# Side-chain edits in a minibinder against a Vibrio acyltransferase

The site on this Vibrio acyltransferase posed a problem of mixed chemistry. Its helices presented mostly aliphatic and aromatic side chains, interspersed with basic residues and threonines. A binder had to fit the nonpolar surface while leaving the polar groups either paired or open to water.

Target sequence: MSGRDKFKKYSKIISIICRTFSIFPKPLLLYLLNFFSTTPGVLGVLIRYAILSNVVKEIGSNVYIGRFCTFKNTENISIGDNVSIHECCYLDGIGGISIGKDVSIAHNSSLLSFEHRFDNAEVIKYQPLKLSPIYISDDVWIGCGVRVLSGVSVATRTVIGANSLVNADTHGGVYVGTPAKKVREL

Starting minibinder, 70 residues: EKTLLEEFFDAVERIADSGEPPEEFLEEILDLMERAAESGSPEDKQLAVALALIYEAARRNRRLFFSSSQ

Modelled complex:
């Protein structure tokens, strides 16, 4: 049974769980998201979705959130329909993250909508952040261990190979490497 | 033999179909919560926490579950 079929099957349960979490304050919801990040199986998937739907800017239907994911600054994160975010992903929306529909992000990938500055004489770790949004368009596949850096737009029909560093916009096709470069069309 | 998770899903499905949580729903959630908490499995302990949150939400705001939405 596909994730879409499972989401439809559990739509009533999802609705009730989402409404349950809507009455609790966001700091508690963020704590609970971390608590349930380890929960396996259908229970974990339903609860993570329900909590996330109450703390993100927008979220669609049929969104899979794997175990051990970290979400920061969720108020600046938008997620479309039919999105899978697999295990051990790290999403920091401090500069903004927008994910379209029909996107898959394989395990251990990071979306970092910021960078530390290192352009003045102060100790680097104390230098301020530079914030820039990330946009992932519709129909994108991001391989495992990928790092998408701040300010990047990933265009529709883009495939990012495993372990790639995406530090510039894509324009569709298959991208691989450090830094990622287009290697072919789809 | 039904798992505690399956019993929880059955309970929620009954409420969703009725459109209103009856008093039995709260009692059923408490029973499931106690049984899940007494279980030795980590998954059942996490289920117990989820059930406690559902119970508290339903107890504090019964209108949350009385809405005519699915």
């Amino acid at each position: 049974m596909s994730g879409r079929d499972k989401f439809k099957k559990y739509s009533k349960i999802i609705s009730i769980i989402c409404r349950t979490f809507s009455i609790f304050p966001k700091p508690l919801l963020l704590y609970l998201l971390n608590f349930f990040s380890t929960t396996p199986g259908v229970l974990g998937v339903l609860i993570r979705y329900a909590i996330l739907s109450n703390v993100v800017k927008e979220i669609g239907s049929n969104v899979y959130i794997g175990r051990f994911c970290t979400f920061k600054n969720t108020e600046n994160i938008s997620i479309g329909d039919n999105v899978s975010i697999h295990e051990c992903c790290y999403l920091d929306g401090i500069g903004g993250i927008s994910i379209g529909k029909d996107v898959s992000i394989a395990h251990n990938s990071s979306l970092l909508s910021f960078e530390h500055r290192f352009d003045n004489a102060e100790v680097i770790k104390y230098q301020p952040l530079k914030l820039s949004p990330i946009y992932i368009s519709d129909d994108v596949w991001i391989g495992c261990g990928v790092r998408v850096l701040s300010g990047v737009s990933v265009a529709t029909r883009t495939v990012i190979g495993a372990n790639s560093l995406v530090n510039a916009d894509t324009h569709g096709g298959v991208y691989v490497g450090t830094p990622a470069k287009k290697v072919r069309e789809l | 033999e039904k798992t505690l998770l399956e019993e929880f899903f059955d309970a929620v499905e009954r409420i969703a179909d009725s459109g209103e949580p009856p008093e039995e729903f709260l009692e059923e959630i408490l029973d499931l919560m106690e049984r899940a908490a007494e279980s030795g499995s980590p998954e059942d302990k996490q289920l117990a926490v989820a059930l406690a949150l559902i119970y508290e939400a339903a107890r504090r705001n019964r209108r949350l579950f009385f809405s005519s939405s699915q």

All structures and binding effects described here were computed, and none was measured. Each design was made from the best one so far, called the working design, and compared with it. Edited residues always belong to the binder.

## 1. Gln46Met/Val49Met

Gln46, in binder helix 3, hydrogen-bonded to the backbone of target Phe35 and to Thr38 and Thr39 in the adjoining loop, while Val49 lay against target Phe35 and Phe36. Changing both to methionine was predicted to destabilize the complex severely. No reliable binding pose emerged. Methionine cannot reproduce an amide's hydrogen bonds, a plausible cause, although this design did not separate the two edits.

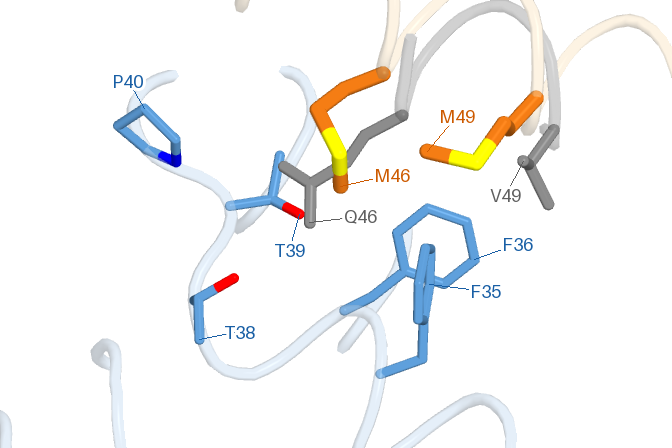
Gln46Met/Val49Met near target Phe35, Phe36, Thr38 and Thr39, with old side chains in gray, new ones in orange and target residues in blue. These views use one predicted model apiece and draw its polar contacts as dashes; the text goes by what most predictions agree on, which may be fewer bonds.

## 2. Glu13Leu/Leu53Ile

Glu13, in helix 1, only grazed target Lys9 and Ile13, whereas Leu53, in helix 3, sat among target Phe21, Phe24 and Leu32. The pair of edits was predicted to destabilize the complex. Leu13 now rested on target Lys9, Lys12 and Ile13, and Ile53 added target Phe36 to its neighbors, so lost contact did not explain the result. Removing an acid near lysines or adding β-branching to a helix may have carried a cost.

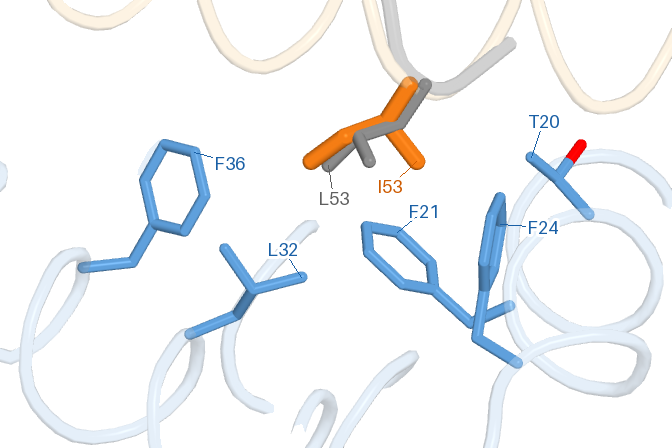
Leu53Ile among target Phe21, Phe24, Leu32 and Phe36.

## 3. Gln46Asn

This edit shortened by one methylene the amide side chain that reached target Phe35, Thr38 and Thr39. A less stable complex was predicted. Asn46 still hydrogen-bonded to target Thr39 but lost the bonds to Thr38 and the Phe35 backbone, suggesting that the reach of the amide mattered along with its chemistry.

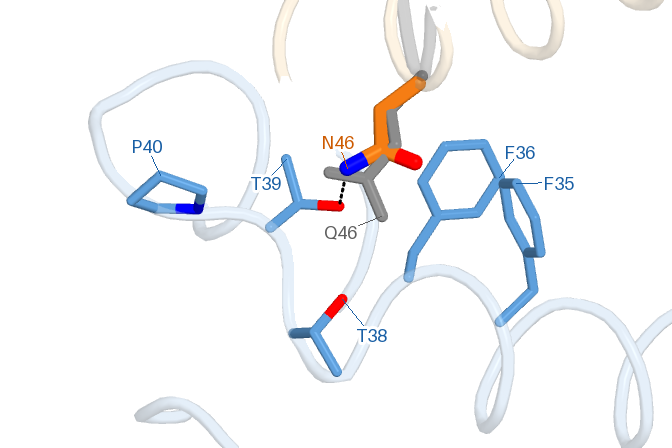
Gln46Asn beside target Phe35, Thr38 and Thr39.

## 4. Gln46Met

Methionine again replaced the glutamine bonded to target Phe35, Thr38 and Thr39, this time with binder Val49 intact. The edit was predicted to destabilize the complex greatly, and the binder could not be placed with confidence. Gln46Met alone was thus enough to produce a loss like that in design 1. Similar length apparently could not make up for the missing donor and acceptor groups.

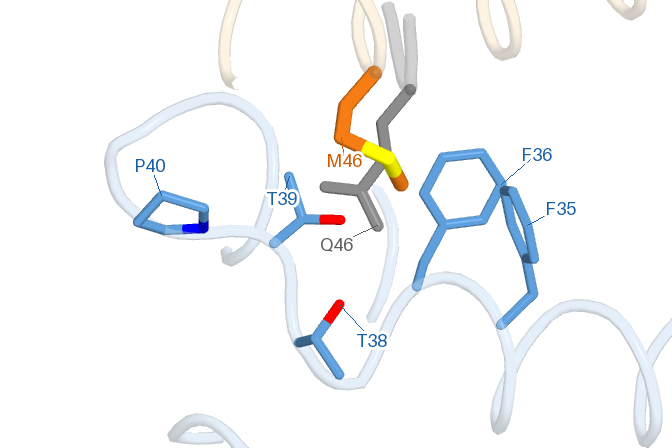
Gln46Met beside target Phe35, Thr38 and Thr39.

## 5. Gln46Ile/Leu64Glu

Gln46 engaged the target's threonine-bearing loop, and Leu64, in the binder's C-terminal loop, leaned on target Arg19. Together the edits were predicted to destabilize the complex strongly. The pose was too uncertain to show whether Glu64 paired with the arginine. Isoleucine's inability to form side-chain hydrogen bonds fitted the methionine result, but Leu64Glu may also have contributed.

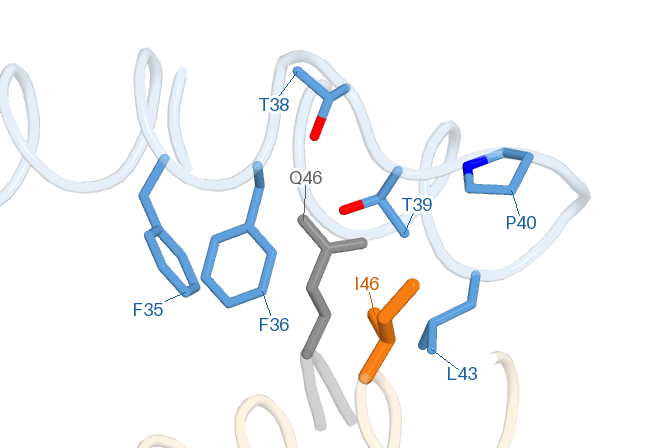
Gln46Ile with target Phe35, Thr38, Thr39 and Leu43.

## 6. Ile54Val

Ile54, in helix 3, pressed against target Thr20. Trimming it to valine was predicted to stabilize the complex, and this became the working design. Val54 made only marginal contact with the threonine. The smaller side chain may have relieved crowding and let the helix settle, although the contacts alone did not establish this.

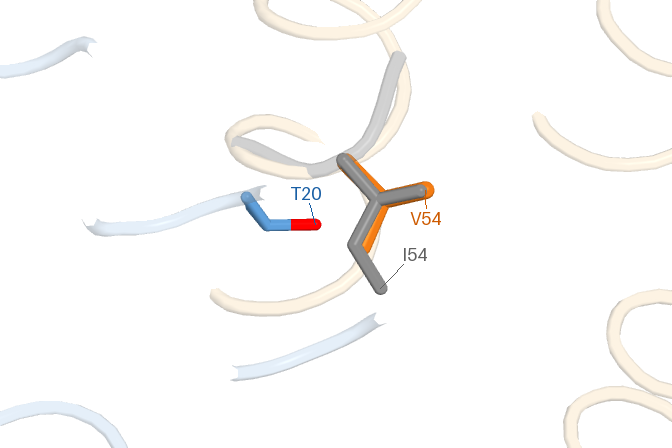
Ile54Val opposite target Thr20.

## 7. Gln46Ser

A short hydroxyl side chain took the place of the glutamine spanning target Phe35, Thr38 and Thr39. This was predicted to destabilize the complex. Like asparagine, Ser46 kept its hydrogen bond and packing only with target Thr39. Both small polar residues preserved a defined pose where methionine had not, probably because they retained part of the polar network.

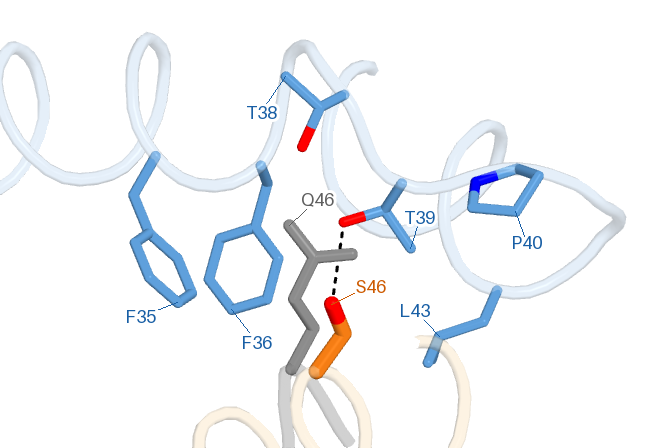
Gln46Ser with target Phe35, Thr38 and Thr39.

## 8. Glu13Gln

In the working design, Glu13 lay against target Ile13. Replacing its carboxylate with an amide left predicted stability essentially unchanged, and the edit was not kept. Gln13 made the same contact. The negative charge therefore seemed dispensable, which weakened charge loss as an explanation for design 2.

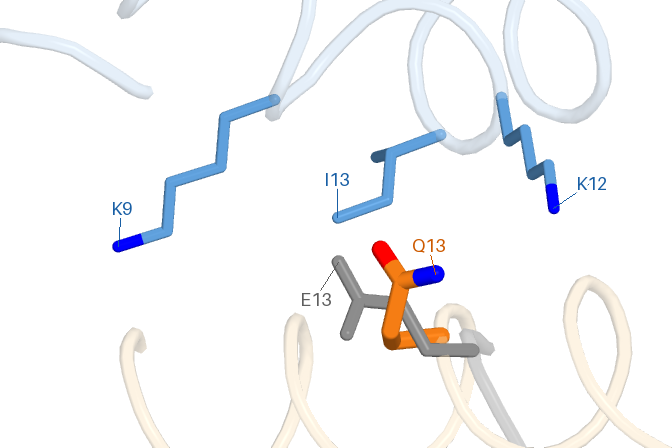
Glu13Gln near target Lys9, Lys12 and Ile13.

## 9. Phe9Met/Glu43Arg/Arg60Phe

Phe9, in helix 1, nestled among target Tyr10, Ile13, Val42 and Leu46. In helix 3, Glu43 touched target Pro40 and Arg60 touched target Ile23. A large destabilization was predicted for the three edits, with no dependable pose. Removing an aromatic ring that bridged separate target helices was a plausible cause, but its effect could not be distinguished from the charge reversal at 43 or the loss of charge at 60.

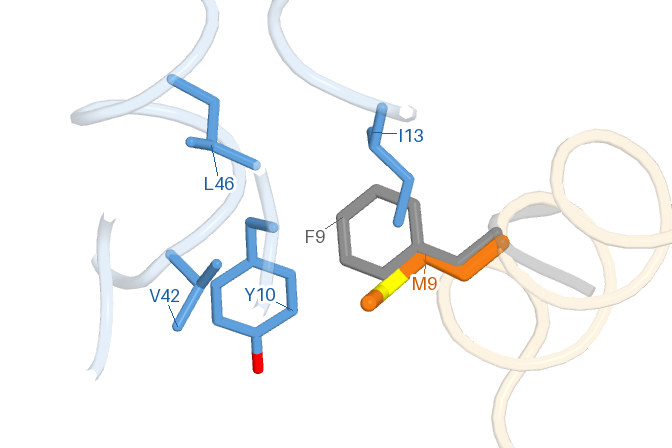
Phe9Met laid onto the earlier design's pose, with target Tyr10, Ile13, Val42 and Leu46.

## 10. Phe65Ile

Phe65, in the C-terminal loop, covered target Ile16. Isoleucine was predicted neither to stabilize nor to destabilize the complex appreciably, and the working design stood. Ile65 shifted to target Arg19, binder Phe66 took over the contact with target Ile16, and binder Glu13 lost its contact with target Ile13. The loop appeared able to compensate by offering a neighboring ring.

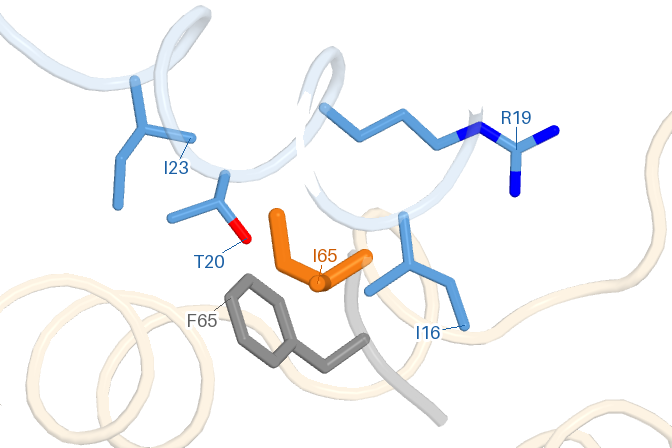
Phe65Ile with target Ile16, Arg19, Thr20 and Ile23.

## 11. Glu13Val/Gln46Thr

Glu13 contacted target Ile13, and Gln46 bonded to target Phe35, Thr38 and Thr39. Placing β-branched residues at both sites was predicted to destabilize the complex sharply. No well-defined pose remained, even though threonine, like serine, carries a hydroxyl. Its short reach and the low helix propensity of both new residues may have combined, but neither edit was tested alone.

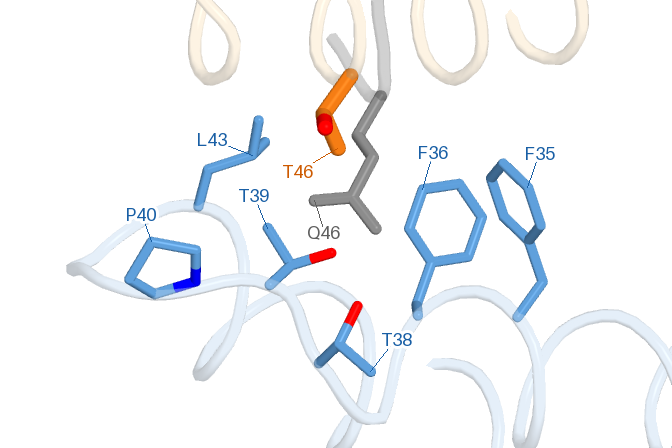
Gln46Thr near target Phe35, Thr38 and Thr39.

## 12. Leu53Phe/Leu64Phe

Leu53 was surrounded by target Phe21, Phe24, Leu32 and Phe36, while Leu64 touched target Ile23 and made a backbone hydrogen bond to target Arg19. Predicted stability was about the same with the two phenylalanines, which were not carried forward. Phe53 exchanged target Phe36 for Leu28, Phe64 merely brushed target Arg19, and binder Gln46 lost its bond to the target Phe35 backbone. Any benefit from the larger rings may have been offset by these losses.

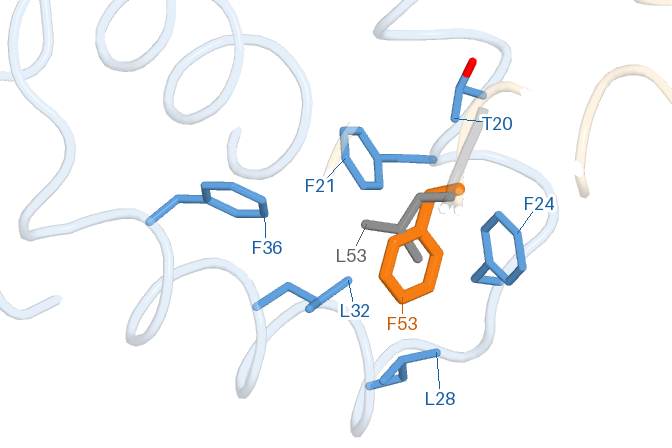
Leu53Phe among target Phe21, Phe24, Leu28, Leu32 and Phe36.

## 13. Asp17Gln/Val49Arg

Asp17, in helix 1, formed a salt bridge with target Lys12, and Val49 rested on target Phe35 and Phe36. The edits were predicted to destabilize the complex severely, leaving the binder's placement uncertain. One removed an ion pair, and the other put a long, charged side chain at a compact nonpolar contact. Either or both could have been responsible.

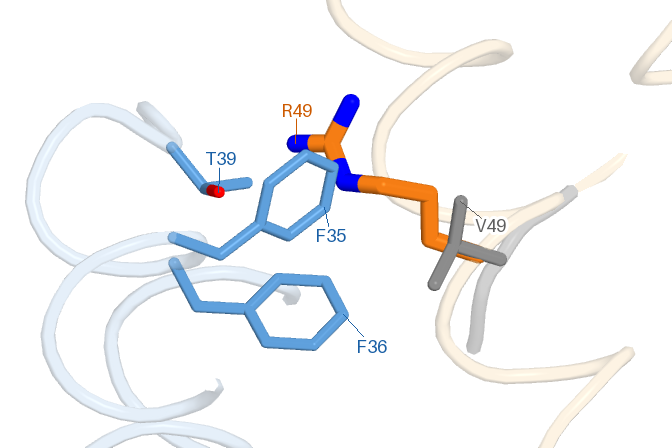
Val49Arg laid onto the earlier design's pose, with target Phe35, Phe36 and Thr39.

## 14. Leu5Trp

Leu5, early in helix 1, met target Leu43. With tryptophan there, the complex was predicted to be far less stable. Trp5 still touched target Leu43, and binder Glu13 lost contact with target Ile13. That same loss had been tolerated in design 10, so the contacts did not account for the large effect. The bulky indole may have fitted poorly in a space suited to leucine.

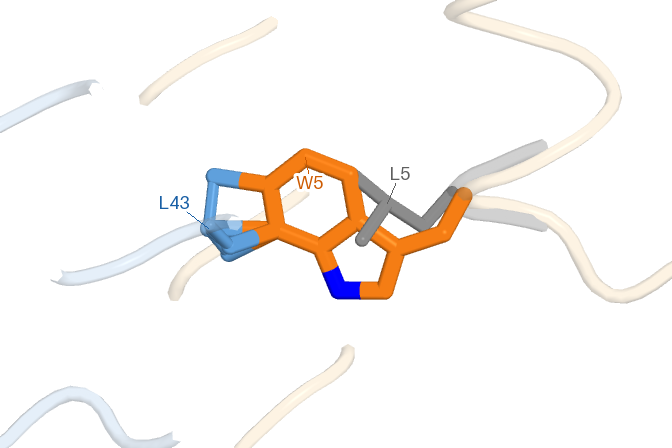
Leu5Trp opposite target Leu43.

## 15. Val12Leu/Glu56Phe

Val12, in helix 1, contacted target Ile13 and Ile16, and Glu56, in helix 3, lay against target Phe24. This pair was predicted to stabilize the complex and joined Ile54Val in the working design. Both positions kept their partners, while Leu12 extended to target Ile17 and Phe56 to target Ile23. Leucine offers more reach and higher helix propensity than valine, and a phenyl ring suits a nonpolar patch better than a carboxylate does. Fuller hydrophobic coverage was the likely reason, though each edit's share was unresolved.

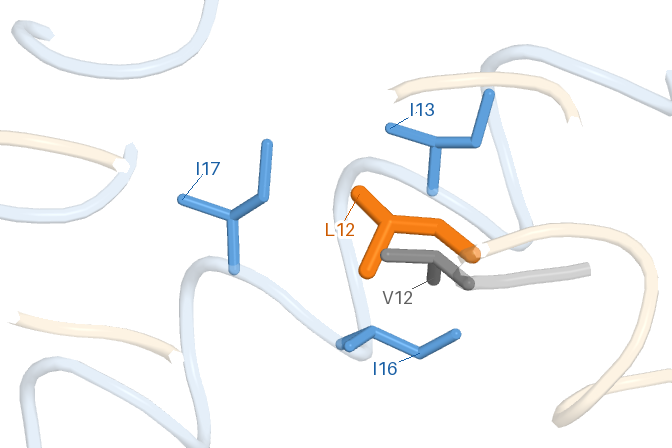
Val12Leu with target Ile13, Ile16 and Ile17.

## 16. Glu7Gln/Pro21Ile/Ile29Met

Glu7 in helix 1, Pro21 in the following loop and Ile29 in helix 2 had no persistent contact with the target. The three edits were predicted to stabilize the complex and were carried forward together. The new residues also lacked steady contacts, but target Arg19 gained packing from binder Phe65 and a backbone hydrogen bond with binder Ser67. An indirect effect on the binder's fold or C-terminal loop was possible, although it could not be assigned to any one edit.

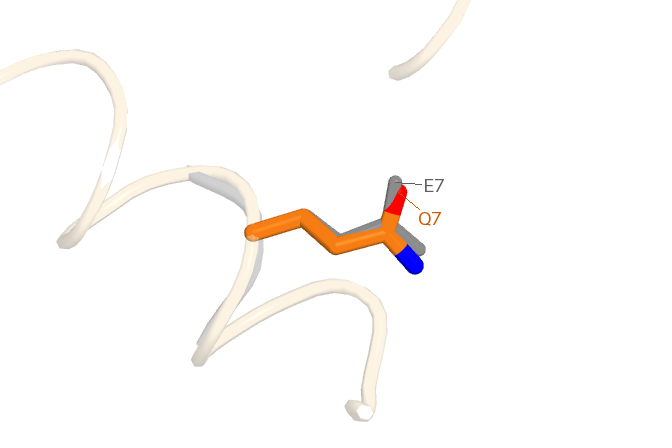
Glu7Gln, with no target residue near enough to be drawn.

## 17. Ala50Glu

The methyl group of Ala50, in helix 3, sat against target Phe36. Glutamate there was predicted to destabilize the complex greatly, and no credible pose was obtained. The larger side chain probably lacked room, and burying its carboxylate against an aromatic surface would have cost hydration without supplying a countercharge.

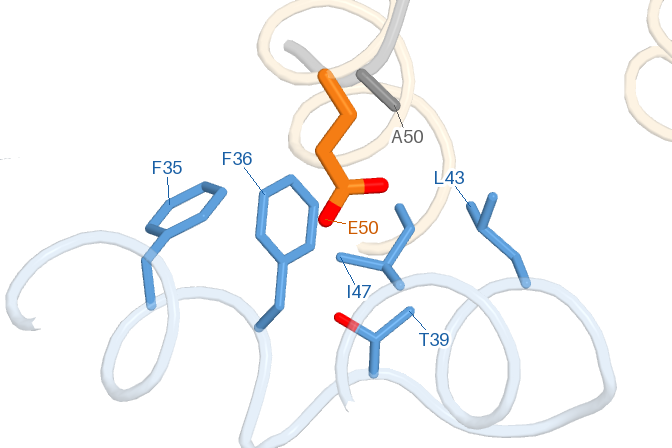
Ala50Glu laid onto the earlier design's pose, with target Phe35, Phe36, Leu43 and Ile47.

## The best design and the target's preferences

Design 16 was the best overall. It carried Glu7Gln/Val12Leu/Pro21Ile/Ile29Met/Ile54Val/Glu56Phe, and its complex was predicted to be far more stable than the starting one, with a confidently modelled interface.

Final sequence: EKTLLEQFFDALERIADSGEIPEEFLEEMLDLMERAAESGSPEDKQLAVALALVYFAARRNRRLFFSSSQ

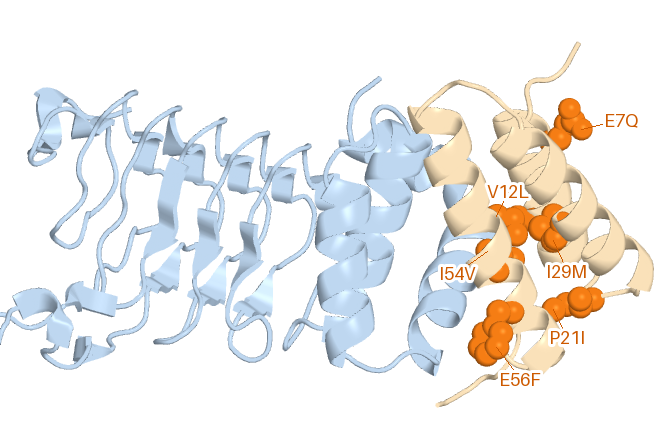
The whole final complex, with the target in pale blue, the binder in pale orange and side chains that differ from the start as orange spheres.

The predictions favored a broad nonpolar face on binder helices 1 and 3, anchored by glutamine at position 46. No replacement tried there matched its hydrogen bonding to target Thr38, Thr39 and the Phe35 backbone.

On helix 1, the favored design had leucine at 5 and 12, an aromatic ring at 9 and an acid at 17 facing target Lys12, although positions 9, 12 and 17 were edited only in combination. On helix 3, it had small nonpolar residues at 49 and 50 against target Phe35 and Phe36, valine rather than isoleucine at 54, and larger hydrophobes at 53 and 56 around target Phe24. Binder positions 13, 64 and 65 tolerated some variation, and edits away from the interface also helped as a group.

The predictions argued most directly against shortening Gln46 or making it nonpolar, enlarging Leu5 to tryptophan, and placing a larger, charged side chain at position 50.